Our target is a YhcH/YjgK/YiaL family protein from Bacteroidota.

Target sequence: MVIDKIENYRLYSKLTKRLAKGFEFITETDLVTIESGKHQIDNDDVFAIVQEYDTKEEKDCVLEGHHKYIDIQYVIQGVELMGFTPLTNQLVVEENLEKDYTFYNGETSMLRVEEGMFTIFFPEDLHRPSVKAGEISKVKKVVVKVKI

Starting nanobody, numbered sequentially: EVQLVESGGGLVQPGGSLRLSCAASGRTLSYYAFAWFRQAPGQEREFVAGISWSNGSTLYADSVRGRFTNSRDNSKNTLYLQMNSLRAEDTAVYYCAAVPSRLFDPAVILDFIDYWGQGTLVTVSS

Computed backbone of the complex, before any changes:
Amino acid sequence: MVIDKIENYRLYSKLTKRLAKGFEFITETDLVTIESGKHQIDNDDVFAIVQEYDTKEEKDCVLEGHHKYIDIQYVIQGVELMGFTPLTNQLVVEENLEKDYTFYNGETSMLRVEEGMFTIFFPEDLHRPSVKAGEISKVKKVVVKVKI
Amino acid sequence: EVQLVESGGGLVQPGGSLRLSCAASGRTLSYYAFAWFRQAPGQEREFVAGISWSNGSTLYADSVRGRFTNSRDNSKNTLYLQMNSLRAEDTAVYYCAAVPSRLFDPAVILDFIDYWGQGTLVTVSS
Repeated sequence: MVIDKIENYRLYSKLTKRLAKGFEFITETDLVTIESGKHQIDNDDVFAIVQEYDTKEEKDCVLEGHHKYIDIQYVIQGVELMGFTPLTNQLVVEENLEKDYTFYNGETSMLRVEEGMFTIFFPEDLHRPSVKAGEISKVKKVVVKVKI
Repeated sequence: EVQLVESGGGLVQPGGSLRLSCAASGRTLSYYAFAWFRQAPGQEREFVAGISWSNGSTLYADSVRGRFTNSRDNSKNTLYLQMNSLRAEDTAVYYCAAVPSRLFDPAVILDFIDYWGQGTLVTVSS
């Protein structure tokens, strides 16, 4: 798991060519004005999901993981907490291998992710995003899905 | 796993009303948001209304806002779509659908639907 400010992205973009494409999209696109929705970067190998939403109470957010894709989650505007825990022996609640998600029960450590910061969640990085940071507030976020 | 069964479709005159029901089952309903989609002949499925299972937050397509009301009854695991002031253009097969709750956003929701119901036909005709 990575949490860092966008200025340090080059340290992580060297890990794979597809991660580099993901960070290129984040750093070279006008994210403030980008439309919400799905954006292709490199077919199904690298794509972005842009969303605007209100943060939620922790109890209304789910703990999830992905087997086939790495998440780069970049906060364009606003702030949220993202729960994190490594995959160990958590109870699997549901798994959809075709859609590439698994739901878990488990405790998490909360990460404060502010505007201009990103997280990287690898397949064994369980995460609970979109949790309110103090008050419920609006967030604009891009999630770049990077195929392993 | 989530299963969805729609009912309540039928023939109605313009200006009339119908209430659609979606019986939801499964152990994991709280991990999902739920939506109504519709598909007219020769058209793609379009978002109509959505509701979060956990907190009851609702979303509506502009074409139905003020005429349709989305609701849920968690004690019966049932979702409802109250359709008022029906028009000929509302004629479609209506589908109940489930999406992971974090993707409850009209901009992306159709791309990420995990479960669909079988659909129920609504015909608005004089």

Every structure and every effect on binding here is computed rather than measured in a laboratory.

## Design 1: T28S and F112R

With T28S and F112R in place, the binder is predicted to fall far short of the running best, our starting sequence. Originally, binder T28 hydrogen-bonds to target E94, and binder F112 rests against target I49. The edited binder cannot be placed reliably, so we can only suspect that charged arginine suits that hydrophobic spot poorly. We keep neither edit.

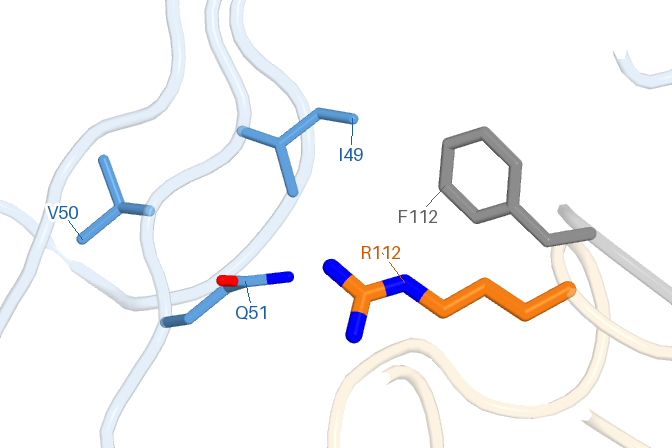
F112R near target I49, V50 and Q51, with the old side chain gray, the new one orange and the target's residues blue. Dashes in these pictures mark polar contacts in a single prediction; only those that persist from model to model count as bonds in the text.

## Design 2: R102K and D111E

Predicted binding after R102K and D111E is far worse. In CDR3, R102 forms a salt bridge with target E64, while D111 grazes target K38 and K99. Both edits preserve charge, yet no dependable complex emerges to explain the loss. The start stands.

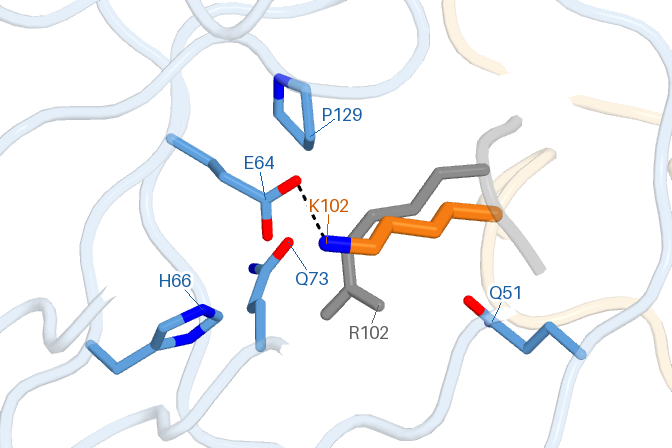
R102K near target Q51, E64 and H66.

## Design 3: V99A and R102S

The V99A/R102S variant's computed affinity is higher, making it the running best. Binder position 99 has no lasting target contact either way. Serine at 102 keeps the backbone hydrogen bond to target Q51 and gives up the salt bridge, but also removes a positive charge near target K145. Binder D105 gains contacts with target Q51 and E52. Relieved repulsion may help, though we cannot separate the edits.

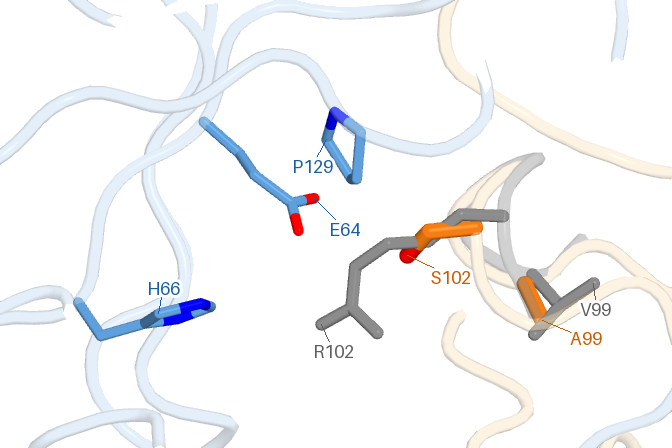
R102S and V99A, with target E64, H66 and P129.

## Design 4: A107N and I113V

Now A107N with I113V: a large predicted gain in affinity, and we carry both forward. Binder A107 simply leans on target S36, whereas asparagine's amide adds a hydrogen bond. Binder D105 also bonds to that serine, and the backbone of binder F104 to target Q51. This polar network plausibly outweighs the backbone bond that binder position 113 loses with target K99.

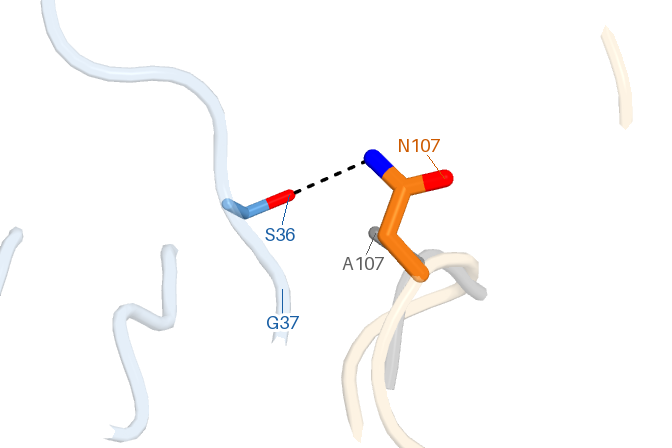
A107N beside target S36 and G37.

## Design 5: Y31N and F104Y

With Y31N and F104Y, the binder is expected to underperform the running best by a wide margin. In CDR1, Y31 lies across target V62, V93 and F103 and hydrogen-bonds to target N105. The smaller asparagine loses V93 and N105, suggesting that this patch favors a ring. But binder Y104 also loses the backbone bond to target Q51, so either edit could be responsible. We drop both.

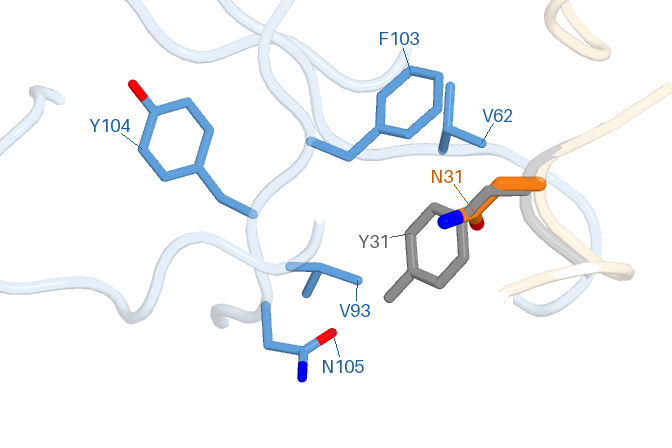
Y31N with target V62, V93, F103 and N105.

## Design 6: S54D and Y115W

Modelled binding after S54D and Y115W is worse, so neither stays. In CDR2, aspartate trades serine's hydrogen bond to the target D60 backbone for a salt bridge with target K56. Tryptophan, lacking tyrosine's hydroxyl, loses the bond to target E94. Apparently the new charge pair cannot cover those losses.

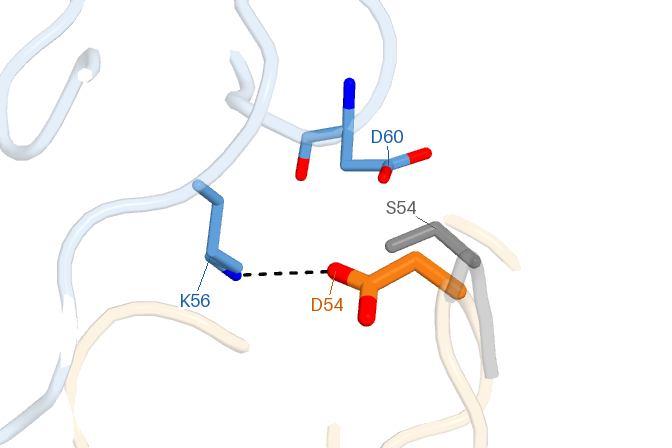
S54D near target K56 and D60.

## Design 7: S101A and D114A

The S101A/D114A variant's predicted affinity is higher, and it becomes the running best. Binder S101 only brushes target V62, while alanine settles against it. Binder position 114 exchanges a hydrogen bond to target N96 for packing on target Y101, which binder Y32 now presses against too. Small nonpolar side chains may let these surfaces fit more closely.

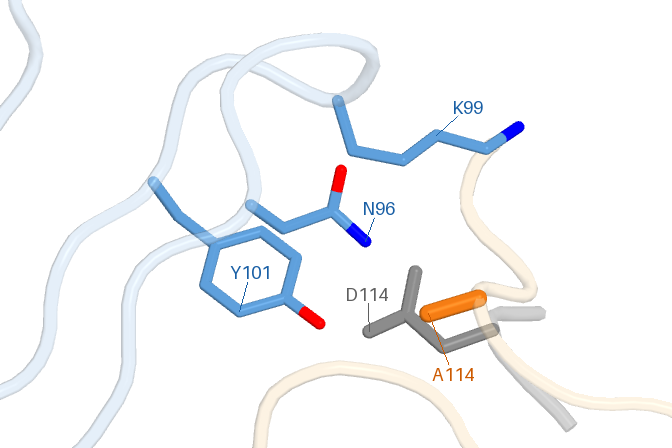
D114A among target N96, K99 and Y101.

## Design 8: Y32I and F104R

Next, Y32I with F104R: a large loss in computed affinity, and we discard both. Binder Y32 hydrogen-bonds to target E94 and Y101, which isoleucine's side chain cannot do. Arginine, meanwhile, puts a charge where the binder's backbone meets target Q51. Either might hurt, but there is no trustworthy structure to check.

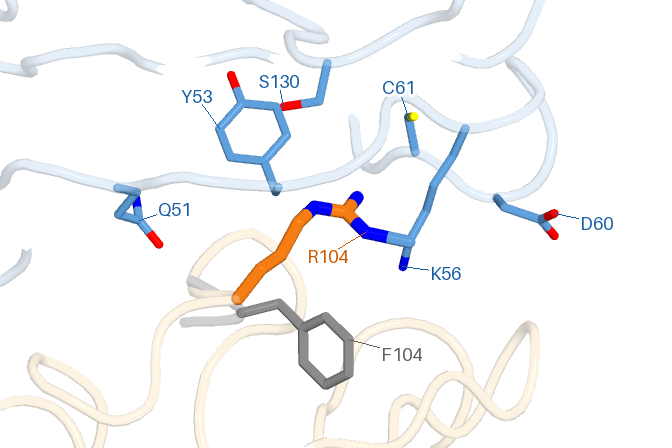
F104R near target Q51, Y53 and K56.

## Design 9: Y31W and V113I

With Y31W and V113I in place, the binder is predicted to trail the running best badly. Tryptophan keeps tyrosine's packing and reaches target Y104, but loses the hydrogen bond to target N105. Binder position 113, whose backbone again bonds to target K99 in the running best, keeps that bond. Bonds to target D60 and E64 also vanish, so perhaps the larger ring shifts the loops. Neither edit stays.

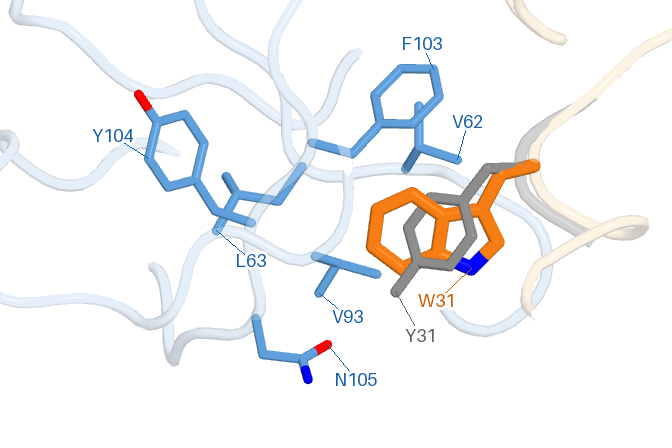
Y31W with target V62, V93, F103, Y104 and N105.

## Design 10: F104H and D105N

Computed binding after F104H and D105N is worse, and we leave both behind. Histidine adds packing on target Q51 and Y53 and a hydrogen bond to target S130. Asparagine, however, loses aspartate's bond to target S36, and binder S102 and L103 lose contacts with target Q51 and I49, respectively. These mixed changes do not clearly explain the result.

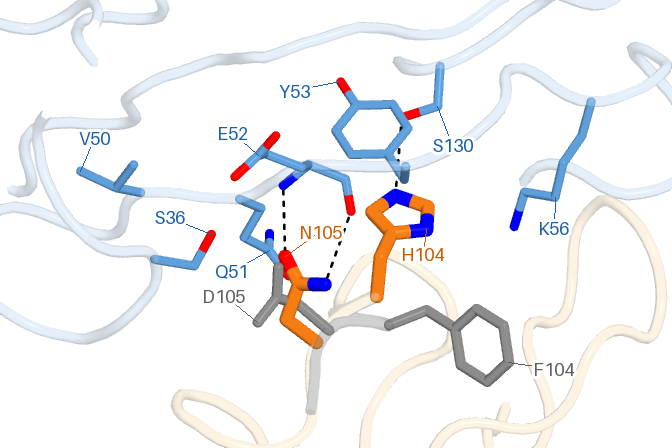
D105N and F104H with target S36, Q51, Y53 and S130.

## Design 11: T28I and S102F

The T28I/S102F variant's modelled affinity is far lower, so the running best holds. Each edit replaces a hydroxyl with a hydrophobic group, costing a hydrogen bond to target E94 and E64, respectively. A reasonable reading is that these glutamates prefer polar partners.

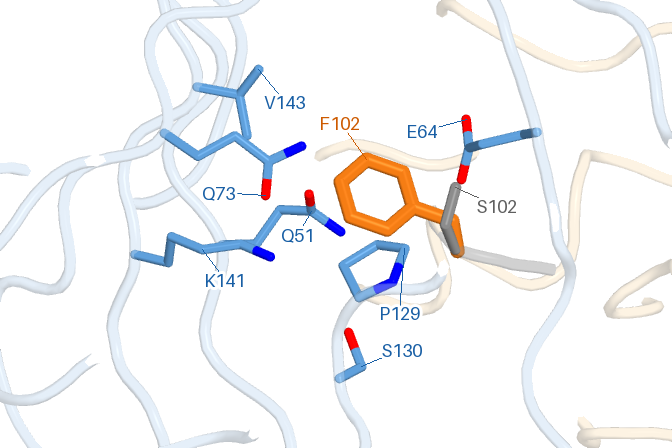
S102F near target Q51, E64 and P129.

## Design 12: S30Y and V113Q

Take S30Y with V113Q: a large predicted loss in affinity. Tyrosine packs against target V62, which serine only skims, but glutamine loses the backbone bond to target K99. Binder L103 and F112 also slip off target I49 and F47, respectively, hinting that CDR3 sits less well. We keep neither.

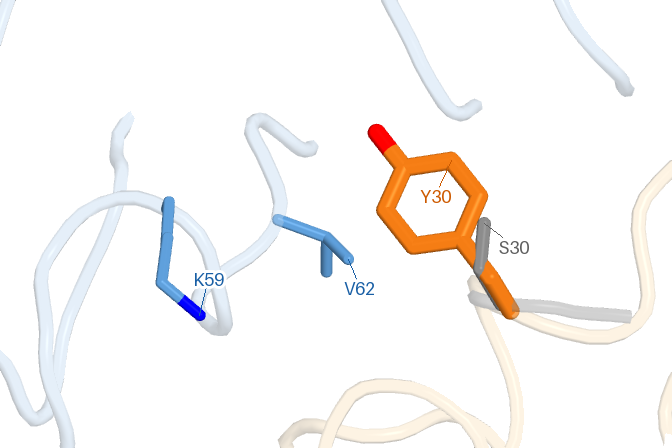
S30Y beside target K59 and V62.

## Design 13: S52Q and F104W

With S52Q and F104W, the binder is expected to roughly match the running best, which we retain. Glutamine just reaches target K56, where serine has no stable contact. Tryptophan preserves the backbone bond to target Q51, and its larger ring gains no new partner.

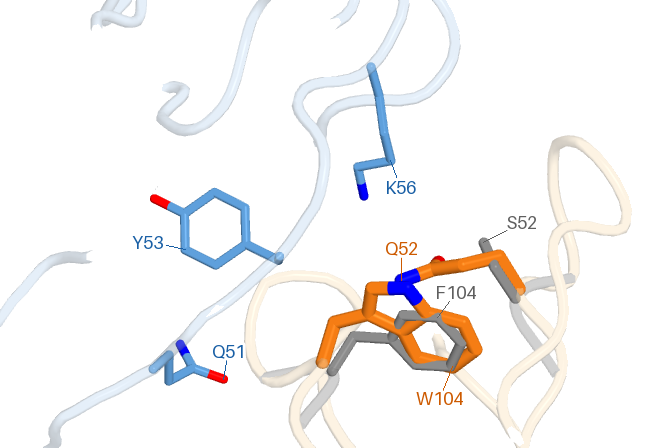
F104W and S52Q with target Q51, Y53 and K56.

## Design 14: S102R and Y115K

Predicted binding after S102R and Y115K is worse, and both are dropped. Arginine restores the salt bridge with target E64, along with the like charge near target K145. Lysine loses tyrosine's bond to target E94, and the bonds to target S36 disappear. This fits our earlier suspicion about arginine without isolating it.

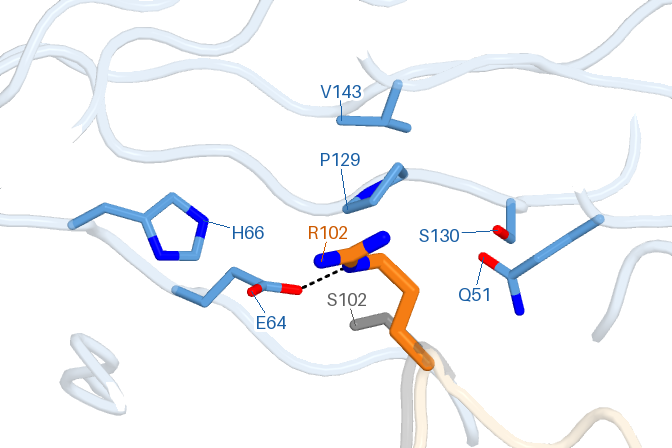
S102R near target Q51, E64 and P129.

## Design 15: S52A and A101G

The S52A/A101G variant's computed affinity is about the same, so the running best stays. Binder position 52 still makes no consistent contact. Glycine gives up alanine's packing on target V62, suggesting that this methyl contact is dispensable.

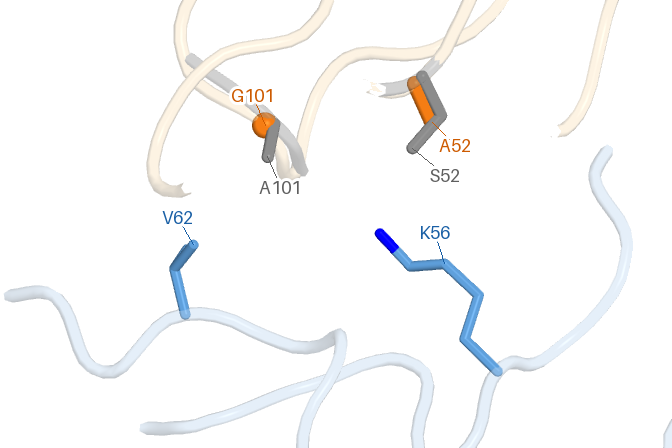
A101G and S52A with target K56 and V62.

## What this target wants

The overall best is design 7, carrying V99A, S101A, R102S, A107N, I113V and D114A, and predicted to bind far better than the start.

Final sequence: EVQLVESGGGLVQPGGSLRLSCAASGRTLSYYAFAWFRQAPGQEREFVAGISWSNGSTLYADSVRGRFTNSRDNSKNTLYLQMNSLRAEDTAVYYCAAAPASLFDPNVILDFVAYWGQGTLVTVSS

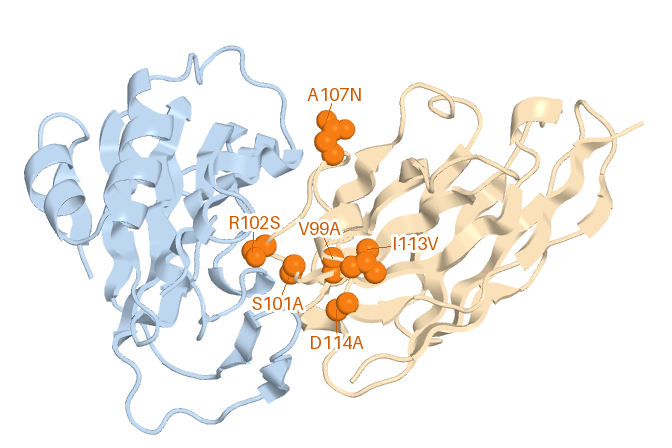
The final complex, with the target pale blue, the binder pale orange and side chains that differ from the start as orange spheres.

Because the edits come in pairs, our lessons are inferences. The predictions favor tyrosines at binder positions 31 and 32, covering target V62, V93, Y101 and F103, and hydroxyls on binder T28, Y32 and Y115 facing target E94. They favor serines at binder 54 and 102 for target D60 and E64, and polar binder D105 and N107 for target S36.

Elsewhere in CDR3, they favor hydrophobic L103, V108 and F112 around target I49, a small alanine at 114, and intact backbone bonds to target Q51 and K99. Binder position 104 accepts phenylalanine or tryptophan, 101 accepts alanine or glycine, and 52 seems tolerant.

They argue against bulk or positive charge at binder 102, against replacing those tyrosines, and against gaining a new contact at the expense of established hydrogen bonds.